# Reading a Nanobody Interface One Side Chain at a Time

A phenylalanine on a helix of the target, a cupin type-2 domain-containing protein from Actinomycetes, offers a binder an aromatic ring to lean on. Elsewhere in the site, loops present charged side chains, amides and prolines.

Target sequence: MEDMNIPVNSPDTFGPADNESTAGMSTVRVLADAPAANPDRNVPAVSRLFQGDHANIIAFNFLPGQQLQDHKAAHPIIVQALRGTLDFTCGDETVRLEPGVAVHLPAYVIHRVDCPEDASADGNVLMLTMLTAEKV

The binder is a 119-residue nanobody that meets this surface mainly through two of its loops, CDR2 and CDR3.

Starting design: EVQLVESGGGLVQPGGSLTLSCAASGFTVNTYSMAWYRQAPGKKRELVAGIWTNGRTYYMDSVKGRFTISRDNAKNSVYLQMNSLRAEDTAVYYCAAIDERGVFPKRYWGQGTLVTVSS

The predicted pose of the binder on its target:
Amino acid sequence: MEDMNIPVNSPDTFGPADNESTAGMSTVRVLADAPAANPDRNVPAVSRLFQGDHANIIAFNFLPGQQLQDHKAAHPIIVQALRGTLDFTCGDETVRLEPGVAVHLPAYVIHRVDCPEDASADGNVLMLTMLTAEKV
Amino acid sequence: EVQLVESGGGLVQPGGSLTLSCAASGFTVNTYSMAWYRQAPGKKRELVAGIWTNGRTYYMDSVKGRFTISRDNAKNSVYLQMNSLRAEDTAVYYCAAIDERGVFPKRYWGQGTLVTVSS
């Protein structure tokens, strides 16, 4: 049976990027520019911070109990929690994300993210790097 | 097709109670987050209470302890029990189904039911 309702995300799923790469160095201040957390819903706040050559940076800000239900990305990803605590689940395995832990997934692998109840009430920031083939 | 039909609104005295009902069709109520919003004249629609797919509930501060959201999967319905009603609770109340599978939730709305709290 096909996974008919599992969303597939690409960089443009998150809307226009705040910044794009130039010919030189680009700086992304992920914690400073992460979106404000939104308590009025069960999904985290999200913003596409940077559209670069072969990479896009997206930031999420979770409050305790918020979640991203099962989804997959059209590109390989690296995810990190830059502040706070999140649970990253792929298949039967759950990894606790805290600063200093990174997870890599190939394209199209189903995963979910849950913010535990005892996480920071001030916000828990996930940095998503999508590894694209060309500027996407 | 997602459809939501609210009922149970009416005129009630301050301090009274009222139960709002939301009958859903086109989906099973435990597969979406369900919520009640309200809109008073001249104000923006605001989230009153929610029951999320993971079982968590949310209540706005002004209704906490007075309102209870619940879900009945057998009747495919969501309810809002409103106790200790105040004049400021007067509004049109809307049931919403919230599809949270995407990064930007999509909301489906009912037509609303009017609650008037007045002496």

Each candidate makes one substitution in the parent, the best design so far. All structures and changes in binding are computed, not measured. Residues are numbered sequentially along each chain, without an antibody numbering scheme.

## 1. G102Y

The first candidate tries G102Y, and predicted binding rises. In CDR3, Gly102 only grazes the target's Pro7, whereas tyrosine packs against it. Aromatic rings pair well with proline rings, which probably explains the gain. Tyr102 is carried forward.

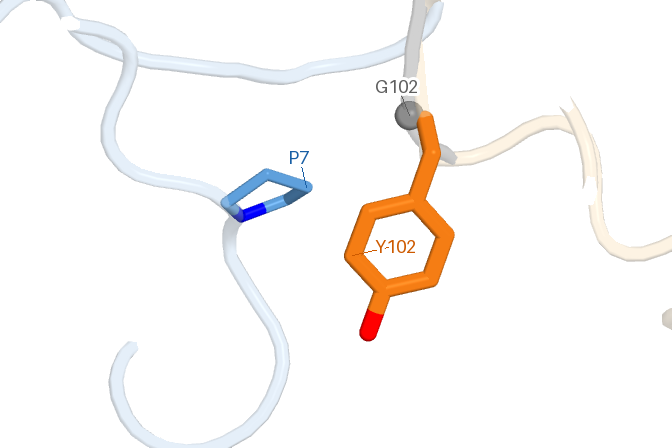
G102Y beside target Pro7, with the old residue in gray, the new one in orange and the target's residues in blue. The close-ups each come from a single predicted structure, whose polar contacts are dashed; the text follows the consensus of the predictions, so the two can differ.

## 2. P105T

With P105T, the modelled complex seems more loosely bound. Both residues rest against the target's Val43, but threonine lacks the ring that restrains the backbone, so CDR3 may hold its shape less well. The binder's Arg107 also comes close to the target's Arg41, a potentially repulsive pairing. Pro105 stays.

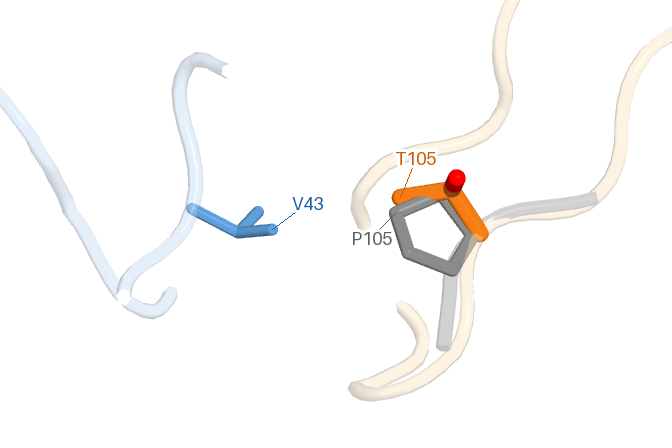
P105T beside target Val43.

## 3. E100D

The predicted effect of E100D on binding is favorable. Glu100 in CDR3 lies against the target's Val43. Aspartate instead hydrogen-bonds to target Asn42 and Gln69, and its backbone also bonds to Gln69. The shorter side chain appears to place the same charge among better partners.

CDR2 gains contacts too: Trp52 with target Asp40, Thr53 with Asn42, and Asn54 with Gln67. This candidate becomes the parent.

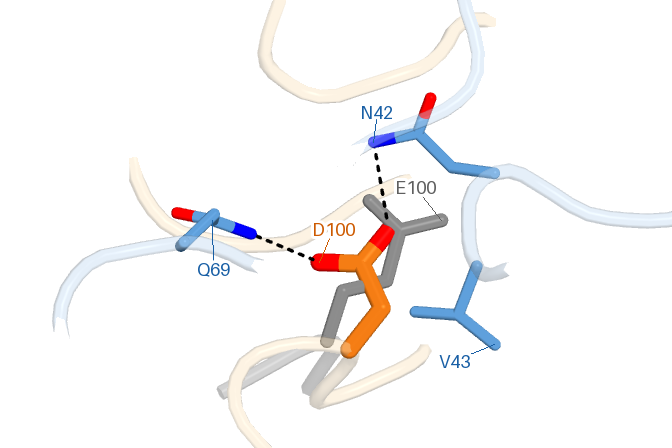
E100D with target Asn42, Val43 and Gln69.

## 4. Y102G

Y102G is likely a major setback for predicted binding. Restoring glycine removes the packing against target Pro7, and the nanobody shifts. New contacts form around the target's Pro39 and Asp40, but CDR2 loses hydrogen bonds to Gln67 and the Gly65 backbone. The tyrosine seems to help position the whole binder, and it is retained.

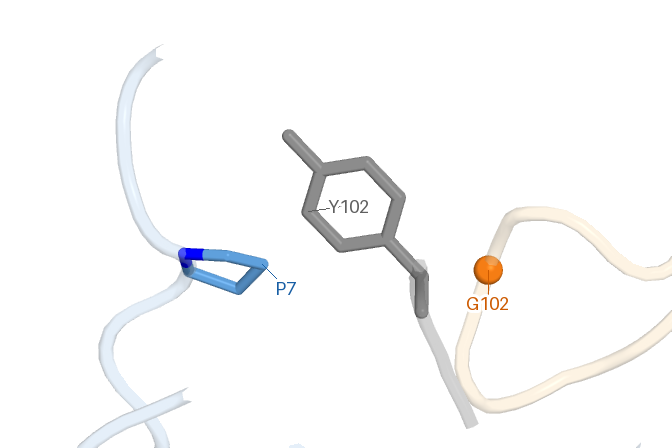
Y102G beside target Pro7.

## 5. Y58R

Relative to the parent, Y58R strengthens the computed association. Tyr58 in CDR2 hydrogen-bonds to the target's Asp40. Arginine forms a salt bridge there and also lies against target Pro39. Meeting an acidic residue with a positive charge is the likely advantage, and Arg58 joins the parent.

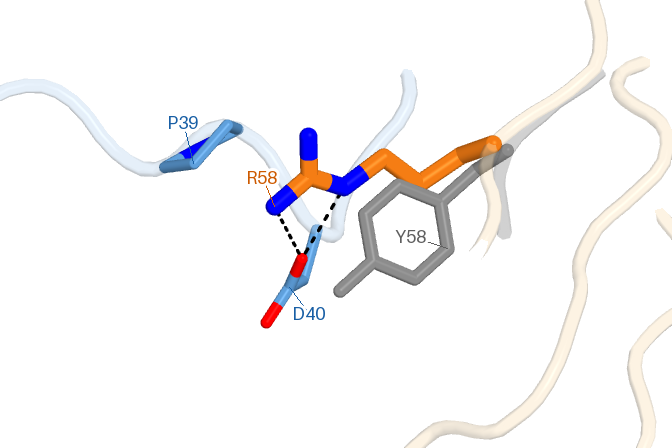
Y58R with target Pro39 and Asp40.

## 6. V103A

This candidate tries V103A, and predicted binding drops. Val103 in CDR3 nestles against the target's Phe14. Alanine loses that contact, and a backbone hydrogen bond to target Arg41 apparently cannot replace the missing nonpolar surface. The parent keeps valine.

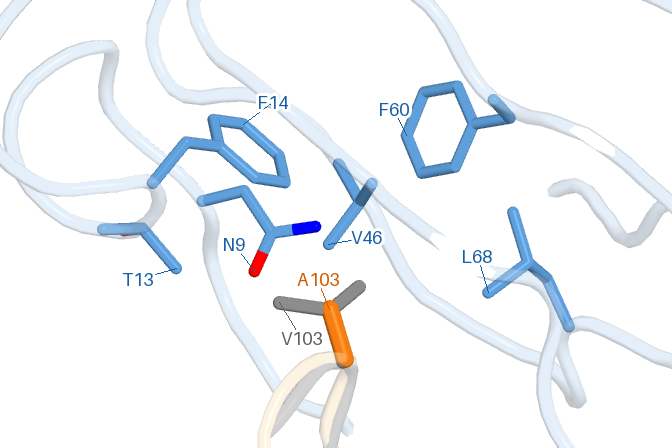
V103A amid target residues including Phe14, Val46 and Phe60.

## 7. P105L

With P105L, the modelled complex seems far more loosely bound. Leucine keeps proline's contact with target Val43 and adds Arg41. Over in CDR2, however, Thr53 loses its hydrogen bonds to target Asn42 and Gln67, and Asn54 comes off Gln67. As with threonine, losing the ring may reshape CDR3, and leucine's bulk could add to the disturbance. Proline stays.

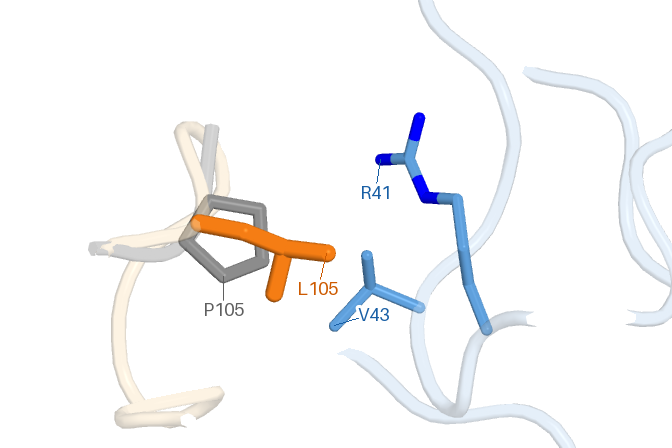
P105L with target Arg41 and Val43.

## 8. R107K

The computed effect of R107K on binding is neutral. Arg107 in CDR3 only brushes the target's Arg41, and lysine finds no lasting partner. The binder's Arg56 gains a hydrogen bond to target Asn42, with no evident benefit. Position 107 looks peripheral, and the parent is unchanged.

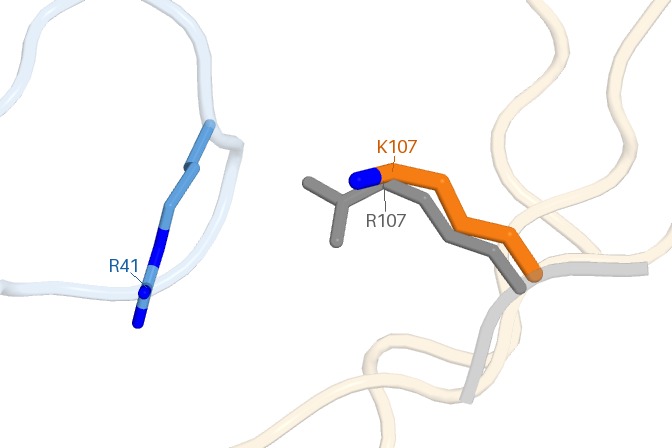
R107K near target Arg41.

## 9. W52N

W52N is predicted to be a large setback. Trp52 in CDR2 spreads across the target's Asp40, Arg41 and Asn42, while asparagine scarcely reaches Asn42 and Gly65. The binder's Ser33 and Arg58 gain hydrogen bonds, but Thr53 and Asn54 lose theirs. The broad indole ring probably both covers the target loop and seats its own neighbors. Trp52 remains.

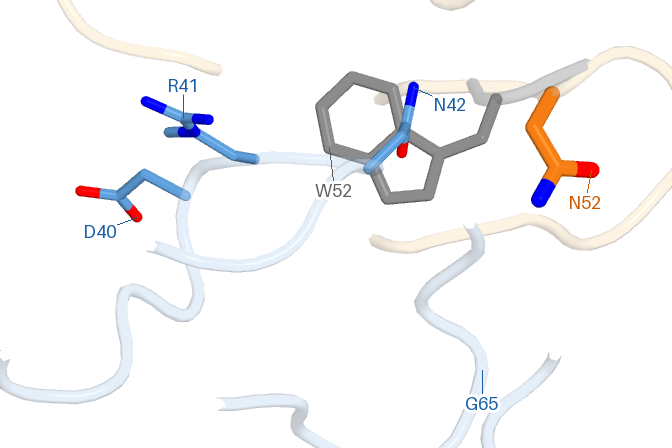
W52N with target Asp40, Arg41, Asn42 and Gly65.

## 10. D100Q

Relative to the parent, D100Q greatly weakens the predicted association. Asp100 hydrogen-bonds to target Asn42 and Gln69, but the glutamine variant cannot be placed reliably, so its contacts are unknown. Glutamine is as long as the earlier glutamate and also lacks the charge, and either feature may matter. Aspartate stays.

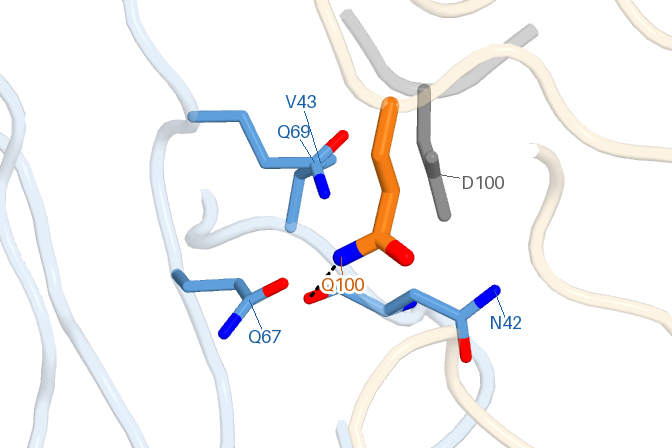
D100Q with target Asn42, Val43, Gln67 and Gln69.

## 11. V103D

This candidate tries V103D, and predicted binding falls sharply. Valine packs against target Phe14, whereas aspartate leaves the nanobody without a dependable binding position. A carboxylate would presumably have to shed water to sit beside that ring, with little in return. The substitution is dropped.

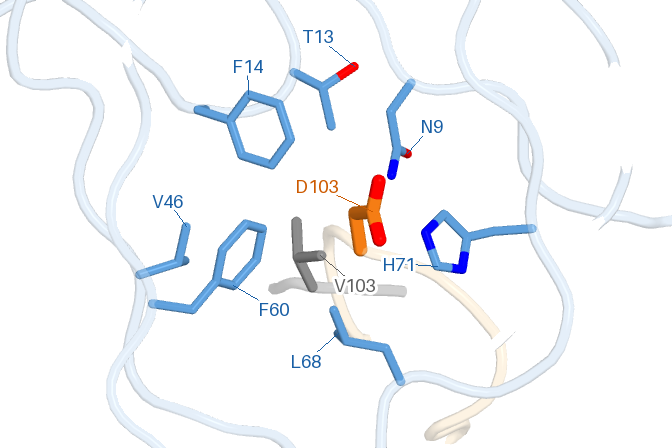
V103D laid onto the parent's pose, near target residues including Phe14, Val46 and Phe60.

## 12. V103L

With V103L, the modelled complex seems less tightly bound. Leucine keeps target Phe14, reaches Pro44, Val46 and Phe60, and bonds to Arg41 through its backbone. These added contacts do not explain the decline, though the binder's Thr53 does lose its hydrogen bond to target Asn42. Valine may simply fit better, and it is kept.

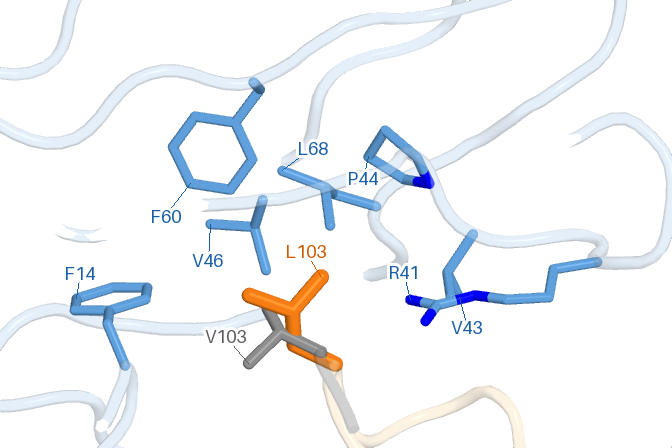
V103L among target residues including Phe14, Arg41, Pro44, Val46 and Phe60.

## 13. W52S

The predicted effect of W52S on binding is strongly detrimental. Serine gives up tryptophan's packing along target Asp40 to Asn42 and merely skims Asn42. As with W52N, the binder's Ser33 and Arg58 find new hydrogen bonds while Thr53 and Asn54 lose theirs. The repeated pattern suggests that small polar residues cannot stand in for the ring. The parent stands.

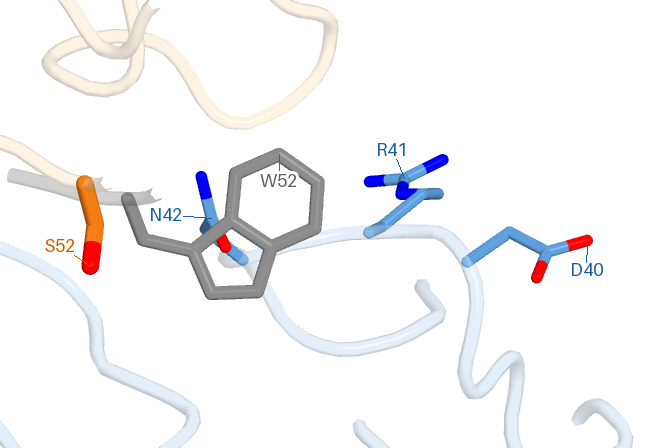
W52S with target Asp40, Arg41 and Asn42.

## 14. S33K

S33K is likely a severe setback for computed binding. Ser33 in CDR1 sits at the edge of contact with target Asn42, and with lysine no trustworthy arrangement emerges. A long, positive side chain may crowd the target loop or repel its Arg41. Serine is retained.

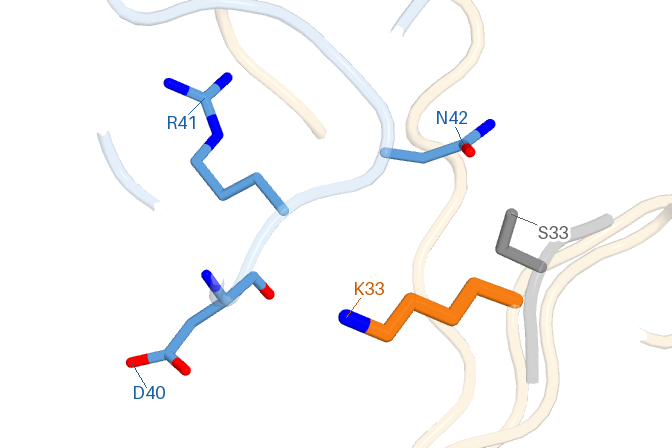
S33K with target Asp40, Arg41 and Asn42.

## 15. R101N

Relative to the parent, R101N leaves the predicted association much weaker. Arg101 in CDR3 hydrogen-bonds to the backbone of target Asn5. Asparagine may be too short to reach, though the variant's placement is too uncertain to separate lost length from lost charge. Arginine stays.

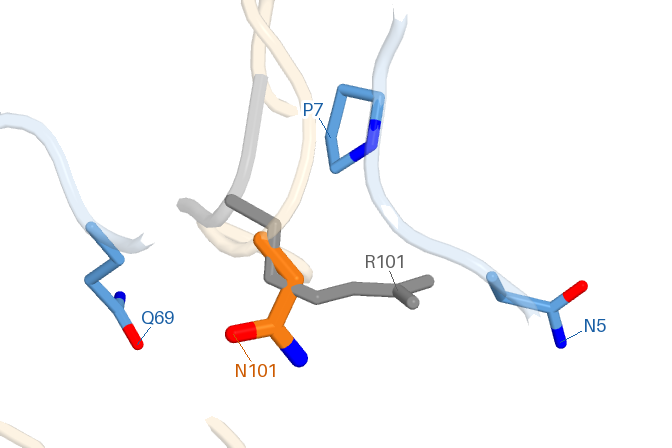
R101N laid onto the parent's pose, with target Asn5, Pro7 and Gln69.

## 16. N54Q

This candidate tries N54Q, and predicted binding holds steady. Both amides hydrogen-bond from CDR2 to the backbone of target Gly65. Glutamine trades packing against target Gln67 for a hydrogen bond to Asn42. Meanwhile, the binder's Asp100 loses its backbone bond to target Gln69 and gains contact with Val43. The exchanges seem to cancel, and the parent keeps Asn54.

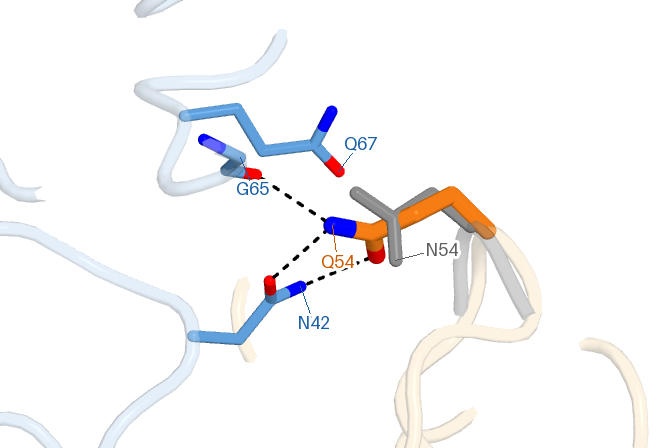
N54Q with target Asn42, Gly65 and Gln67.

## 17. D100L

With D100L, the modelled complex seems far more loosely bound, and it settles into no convincing orientation. Leucine branches much as aspartate does, but its side chain cannot hydrogen-bond to target Asn42 or Gln69. Shape alone appears insufficient here, so Asp100 remains.

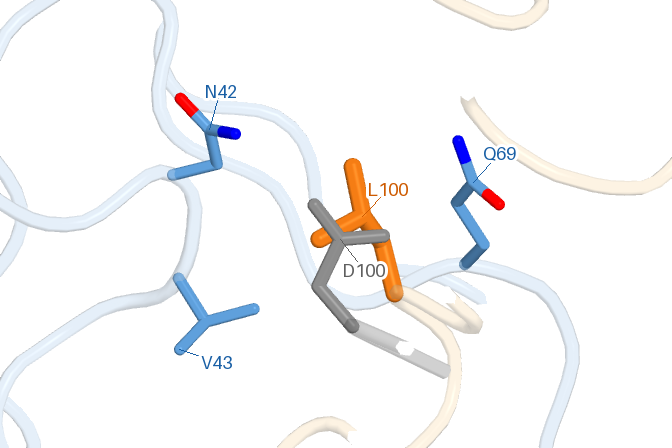
D100L with target Asn42, Val43 and Gln69.

## 18. S33Y

The computed effect of S33Y on binding is highly unfavorable. Serine only glances off target Asn42, yet tyrosine leaves the binder's position unresolved. Tyrosine and lysine differ in chemistry but are both large, which points to a shortage of room. The substitution is not kept.

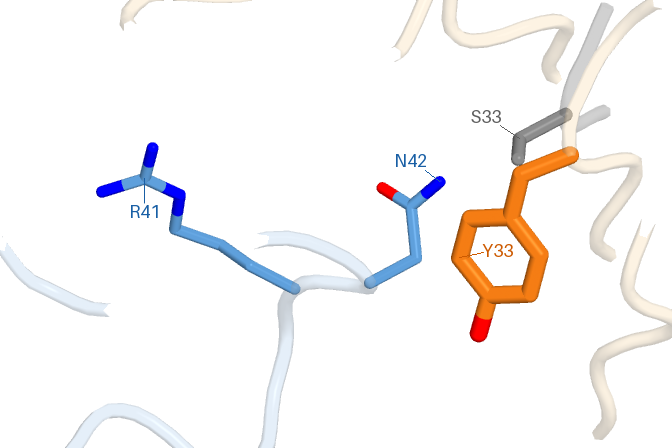
S33Y with target Arg41 and Asn42.

## The best design and what the target wants

The best design is candidate 5, which carries Y58R+E100D+G102Y. It is predicted to bind far better than the start, and its interface is modelled with confidence.

Final sequence: EVQLVESGGGLVQPGGSLTLSCAASGFTVNTYSMAWYRQAPGKKRELVAGIWTNGRTRYMDSVKGRFTISRDNAKNSVYLQMNSLRAEDTAVYYCAAIDDRYVFPKRYWGQGTLVTVSS

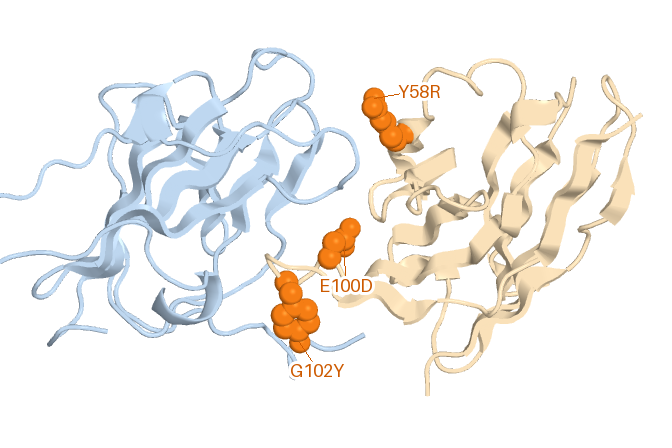
The final complex, with the target in pale blue, the binder in pale orange and the side chains of Y58R+E100D+G102Y as orange spheres.

In CDR2, the predictions favor a broad aromatic, Trp52, across the target's Asp40 to Asn42. Beside it, Thr53 and an amide at position 54 supply hydrogen bonds, while Arg56 and Arg58 pair with target Glu117 and Asp40, respectively.

In CDR3, they favor a short acid, Asp100, facing target Asn42 and Gln69, with Arg101 reaching the Asn5 backbone and Tyr102 against Pro7. A nonpolar stretch follows: Val103 and Phe104 meet target Phe14, and Pro105 rests on Val43.

They argue against bulk at binder position 33, small polar residues at 52, longer or uncharged ones at 100, and giving up Arg101, Tyr102 or Pro105. At 103, valine is preferred over the smaller, larger and charged alternatives tried. Extra contacts alone are a poor guide: leucine at 103 or 105 touches more of the target, yet hydrogen bonds are lost elsewhere and predicted binding falls.